# Shaping a minibinder against a Helicobacter adenylyltransferase

A proline in a surface loop of the probable nicotinate-nucleotide adenylyltransferase from Helicobacter marked this binding site, with two strands of an 80-residue minibinder lying against it. Both the structures and the binding outcomes here are computational predictions, not measured in any experiment.

Target sequence: MQNIAVFGGSFDPPHLGHLEIIQSVFRFLTIEKLFVVPAFLNPFKTHSLFSPQKRLEWLKILTQDMPLPIEILDFEINQNKPTPTIETINFIQHTYKPQKIYLILGADNLKNLTKWHQYKNLKNQVEFVIIPRAHYKIDSKYQALPVEKIPISSTQIKEMLDKQDSKALEFIPKMILNDILKETNCKTIDKRLSILSNNS

Starting binder: MTREEIAKKAVRRAKAKFPVASKVKDKVTVKEDYLIIAFFFKTGKGKPRIAVIFALEANLDKLLKYAEKVMKEIEKEINA

Backbone model:
Amino acid sequence: MQNIAVFGGSFDPPHLGHLEIIQSVFRFLTIEKLFVVPAFLNPFKTHSLFSPQKRLEWLKILTQDMPLPIEILDFEINQNKPTPTIETINFIQHTYKPQKIYLILGADNLKNLTKWHQYKNLKNQVEFVIIPRAHYKIDSKYQALPVEKIPISSTQIKEMLDKQDSKALEFIPKMILNDILKETNCKTIDKRLSILSNNS
Amino acid sequence: MTREEIAKKAVRRAKAKFPVASKVKDKVTVKEDYLIIAFFFKTGKGKPRIAVIFALEANLDKLLKYAEKVMKEIEKEINA
């Protein structure tokens, strides 16, 4: 296995911005495979809206039909605790023995990147590729992924779902939308009736 | 035309304009709210490559323009 990319995140929930990032990795990097690695969420860091198993399931549903060599790794979820990125990279290095690893991360992580567990070892094992984020500058020493900036985050989607704001529907892929609404116990009768009406 | 038929037509028409198309495989994946077109080829040095179109709308004229641009870039890589 030669060049690969690793894309970690909470994916809580997965959304169209994640799909844009996934396709852009293949468009702008020369790789044989992309590993998408959902994080284990614990209640202390951020209130997880969706279980690790549901986030894993949704990522598989969204990517299984993509004409791209994508693998969803459950490594971090199976640790049942927050997992430093270096542990994930060590697992990938040992298991797949790639020639090069591109580590894909959001620009919001750059300020604290040097404080990541074993940063010097991580830096020596990967090439960082940065996803632009609104209001975050990218130091010119980093390669940036040229993506359109979809103006949405999982946090914003969770806020919209909590308020039963129908704008959330614009950012959630239709393949997983009904299951997400079920998992949030969304009681918006008009939205559920509209979905059922469109399916009849 | 369905979204899938539109995407496949755009790819077919774009590829017809490029002799290198015989060295390029395509796969179209169409969903209700997005579509992905992947092109698989090898560079002039034999290195495998993937080129991608990601779109929310299935508009024939727009997809044709994108596919022609992608095929032109693929042609350069095959001939390099």

Each variant was built on and compared with the current lead, initially the starting binder.

## The strands facing target Pro67 and Thr30

F40V, in the binder's second strand, was expected to reduce affinity. Phe40 had only grazed target Pro67, yet the variant could not be placed reliably. So light a contact hardly explains the loss; the ring may also have supported the binder's fold.

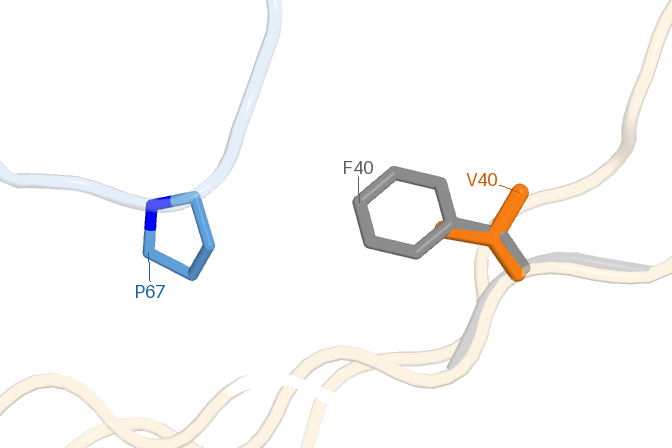
F40V beside target Pro67, with the old side chain gray, the new one orange and target residues blue. The close-ups each come from a single predicted structure, whose polar contacts are dashed; the discussion ignores those that don't recur across predictions.

R49E, in the third strand, brought a large drop in predicted affinity. Arg49 had rested against target Thr30 and hydrogen-bonded to it, whereas the glutamate variant had no dependable binding mode. Either the lost contact or the new negative charge could have been responsible.

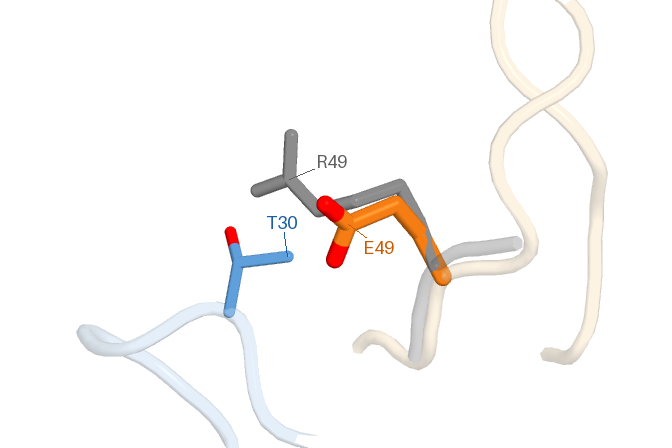
R49E beside target Thr30.

Together, K27V, T29Y and F54A were expected to reduce affinity sharply. Binder Lys27 and Thr29 had lain against target Pro67, with Thr29 also hydrogen-bonding to the backbone of Asp65. Binder Phe54 had covered Leu19, Glu20 and Gln23 on a target helix. Alanine would cover much less, but the new pose was uncertain and no single mutation could be blamed.

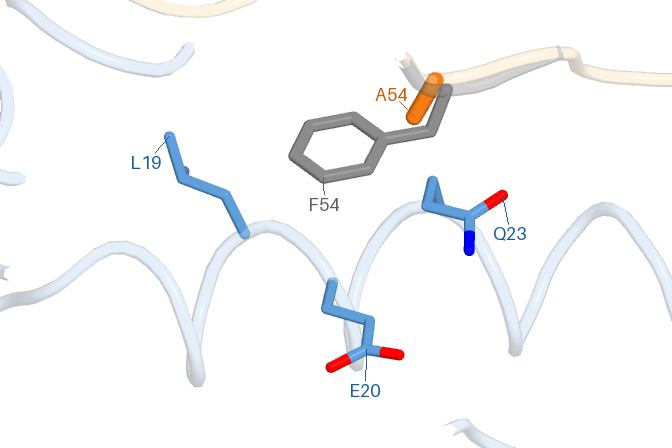
F54A with target Leu19, Glu20 and Gln23.

## The turn and strands near target Lys174 and Leu19

E32Y sent predicted affinity steeply down. Glu32, in the loop joining the binder's first two strands, had packed against target Lys174 and formed a salt bridge with it. Neutral tyrosine cannot supply that charge pairing, which may explain why no convincing complex emerged.

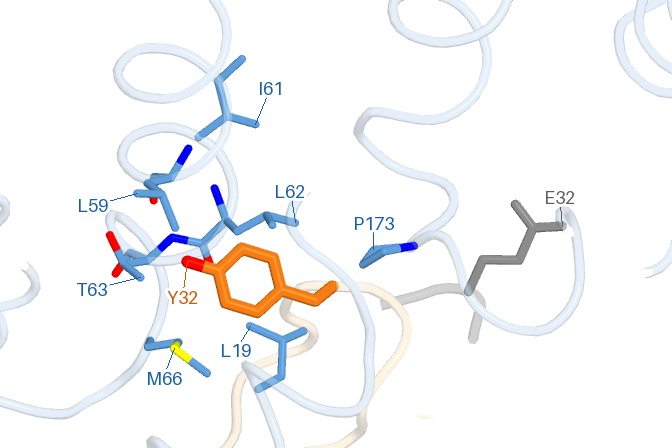
E32Y with target residues including Leu19, Leu62, Met66 and Pro173.

Y34V was expected to reduce affinity greatly. Tyr34, at the start of the binder's second strand, had leaned on target Leu19. The valine variant's placement was unresolved, but its short, branched side chain plausibly could not reach as far across this hydrophobic surface.

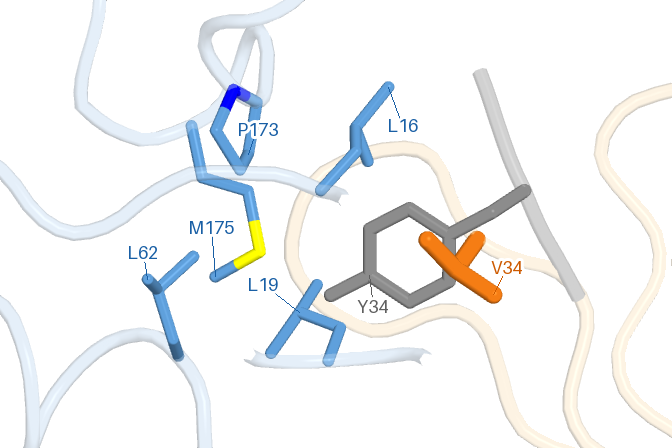
Y34V with target Leu16, Leu19, Leu62, Pro173 and Met175.

Combining Y34E, A38E and R49K gave a large predicted loss. The original residues had touched target Leu19, Pro67 and Thr30, respectively, and no trustworthy arrangement replaced those contacts. Two carboxylates facing nonpolar side chains would probably be costly, since they must shed water, although their effects were not separated from that of lysine.

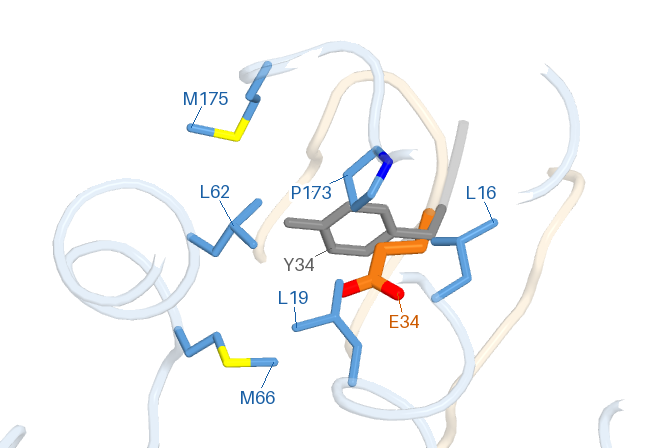
Y34E with target residues including Leu16, Leu19 and Met66.

The variant carrying K31I, Y34F and I50T was expected to bind far more weakly. Binder Lys31 had formed a salt bridge with target Asp65 and touched Met175, while binder Tyr34 and Ile50 had met target Leu19 and Pro69. A charge, a hydroxyl and some hydrophobic surface went at once and the pose became doubtful, so whether phenylalanine alone would serve remained open.

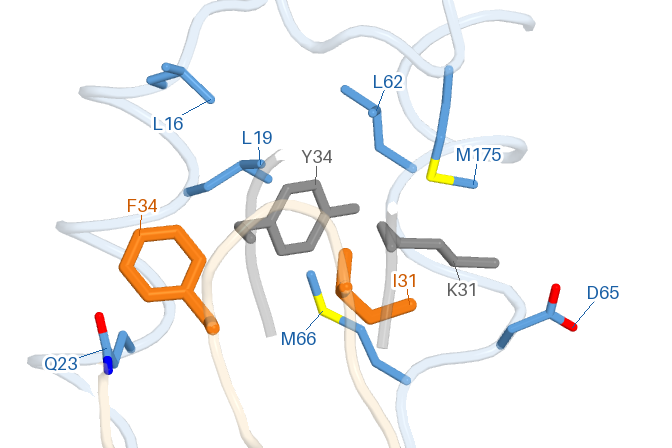
Y34F and K31I with target residues including Leu19, Asp65 and Met175.

D33W, Y34W and F40Y jointly caused a steep fall in modeled affinity. Binder Asp33 had hydrogen-bonded to the backbone of target Lys174, and the other two residues had contacted Leu19 and, faintly, Pro67. Adjacent tryptophans may have crowded the turn, though no reliable complex was available to show it.

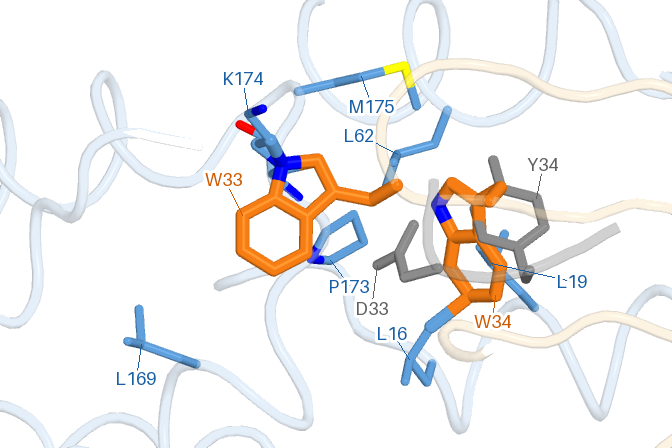
D33W and Y34W with target residues including Leu16, Leu19, Pro173 and Lys174.

## The sheet over target Asp65 and Pro67

T29F, A38L and R49Y were expected to reduce affinity substantially. Binder Thr29 and Arg49 had made hydrogen bonds to target Asp65 and Thr30, and little Ala38 had sat directly against target Pro67. The new contacts could not be established. Extra bulk might have held the sheet away from the proline.

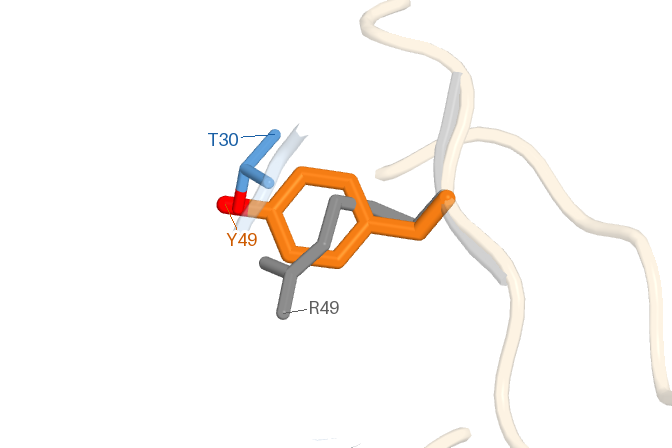
R49Y beside target Thr30.

With K31E, A38S and R49L, predicted affinity was again much lower, and the binding geometry was unclear. Glutamate replaced the salt-bridge partner of target Asp65 with a like charge, serine added polarity opposite Pro67, and leucine could not hydrogen-bond to Thr30. Repulsion was a plausible contributor, but it was not tested alone.

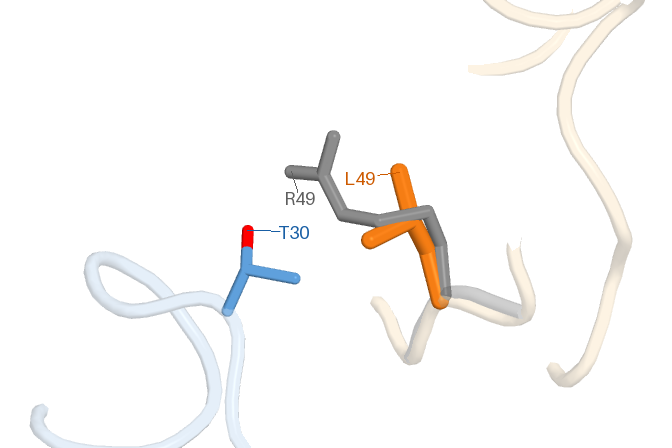
R49L beside target Thr30.

T29K was expected to enhance affinity, and this variant became the current lead. Lys29 kept the packing on target Pro67 but gave up threonine's contacts with Asp65, including the backbone hydrogen bond. Elsewhere, binder Lys31 gained packing against Asp65, and binder Asp33 gained both packing and a backbone hydrogen bond with target Met175. The benefit may therefore have come from a small resettling of the interface, a reason to look beyond the mutated residue.

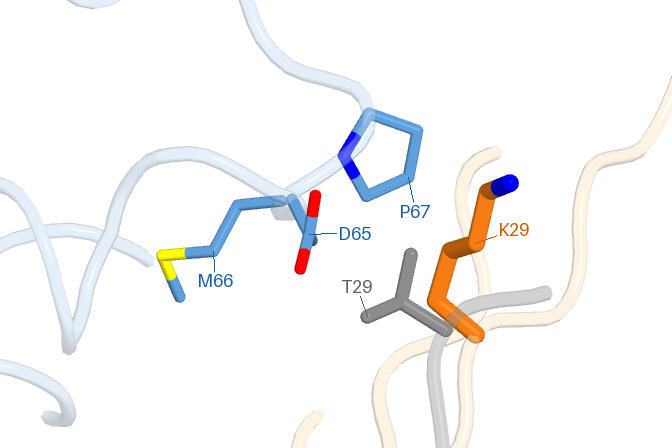
T29K with target Asp65, Met66 and Pro67.

## The two flanks of the interface

On this background, D33M produced a large loss of predicted affinity. Binder Asp33 had nestled among target Leu16, Pro173, Lys174 and Met175, hydrogen-bonding to the backbones of the last two. The methionine variant found no well-defined position. Despite the nonpolar neighbors, this spot appeared to need a compact hydrogen-bond acceptor.

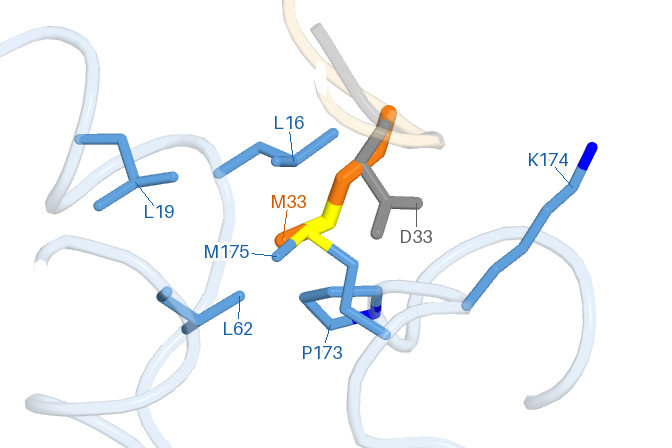
D33M with target residues including Leu16, Pro173, Lys174 and Met175.

T43N, in the second strand, was expected to reduce affinity. Neither threonine nor asparagine made a lasting contact with the target, so the interface offered no explanation.

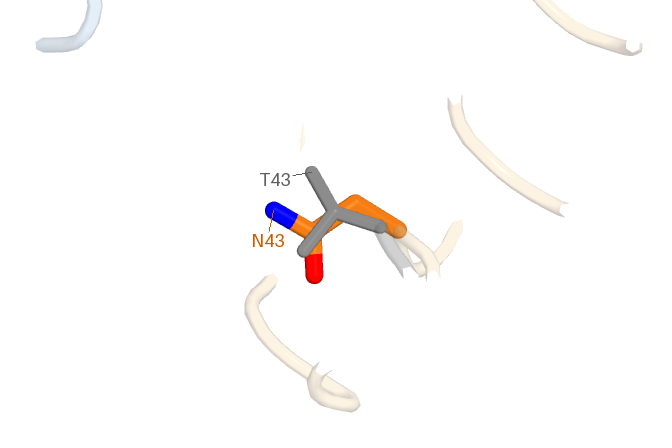
T43N, with no target residue near enough to be drawn.

K31L, I50L and F54L together lowered predicted affinity greatly and left the pose in doubt. Binder Lys31 had paired with target Asp65, Ile50 had packed against target Leu68 and Pro69, and Phe54 had spanned target Leu19, Glu20, Gln23 and Met66. Leucine lacks the charge of the first, the branching pattern of the second and the broad ring of the third, and any of these could have mattered.

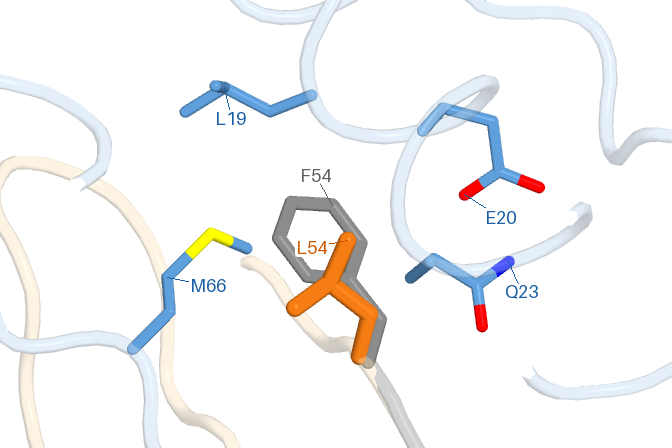
F54L with target Leu19, Glu20, Gln23 and Met66.

## The helix end around target Phe26

The combination of K9E, T43N and V52P was expected to enhance affinity greatly and became the current lead, retaining T29K. Binder Val52 had touched only target Gln23, whereas Pro52 also reached Phe26, Arg27 and Leu68. Binder Arg49 gained a hydrogen bond to the backbone of Phe26. Asn43 now brushed target Thr30, while position 9, in the binder's first helix, had no persistent target contact before or after.

Proline's compact ring seemed to fit between the target helix and loop, making it the likeliest contributor, especially as T43N alone had been unfavorable. No variant isolated it, however, so the gain belonged to the trio.

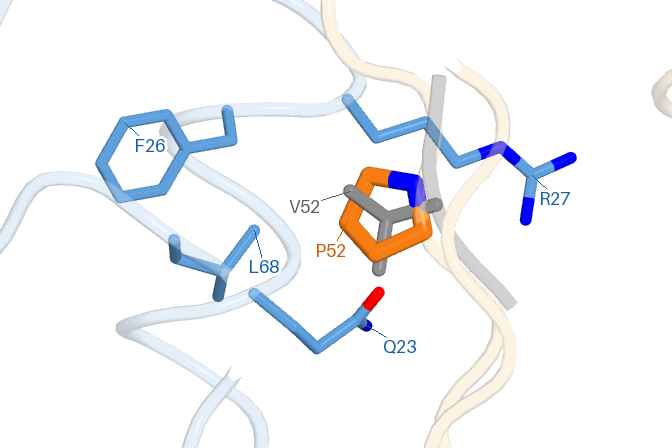
V52P with target Gln23, Phe26, Arg27 and Leu68.

R49A was expected to leave affinity essentially unchanged and was not carried forward. Binder Arg49 had hydrogen-bonded to the backbones of target Phe26, Arg27 and Leu29 and packed against Thr30, and alanine kept none of this. Those bonds perhaps only repaid the cost of desolvating and ordering a flexible arginine. This suggested that R49E had suffered mainly from introducing glutamate, although the two mutations were made on different leads.

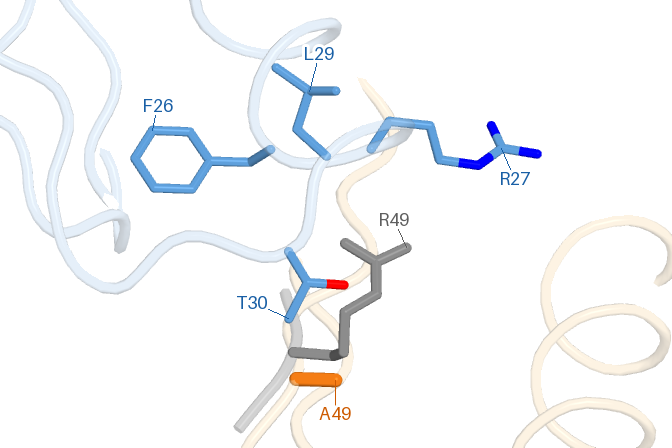
R49A with target Phe26, Arg27, Leu29 and Thr30.

## The interface as a whole

The best design carried K9E, T29K, T43N and V52P, and its predicted affinity was far above that of the start.

Final binder: MTREEIAKEAVRRAKAKFPVASKVKDKVKVKEDYLIIAFFFKNGKGKPRIAPIFALEANLDKLLKYAEKVMKEIEKEINA

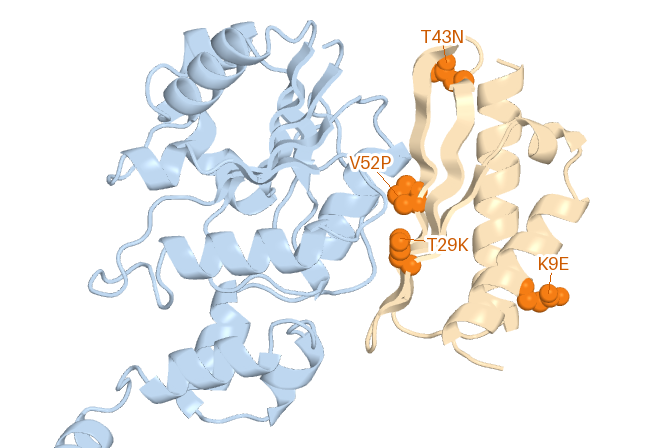
The final complex, with the target pale blue, the binder pale orange and side chains that differ from the start as orange spheres.

The predictions favored a sheet lying closely over target Pro67, using binder Lys27, Lys29, Ile36, a small Ala38 and an aromatic Phe40, with Ile50 on nearby Pro69. Along the target helix, they favored aromatic rings at binder positions 34 and 54 and, with its companion mutations, proline at 52. The preferred turn was polar: Lys31 paired with target Asp65, Glu32 lay against target Lys174, and Asp33 bonded to that lysine's backbone. Single mutations supported the choices at 29, 32, 33, 34 and 40, while the others rested on contacts or combined changes.

The models disfavored shrinking the rings at 34 or 40 to valine, replacing the turn's acids with larger neutral residues, and sets of mutations that put bulk or charge at 38. Position 49 could do without arginine in the best design, but glutamate there was a choice to avoid.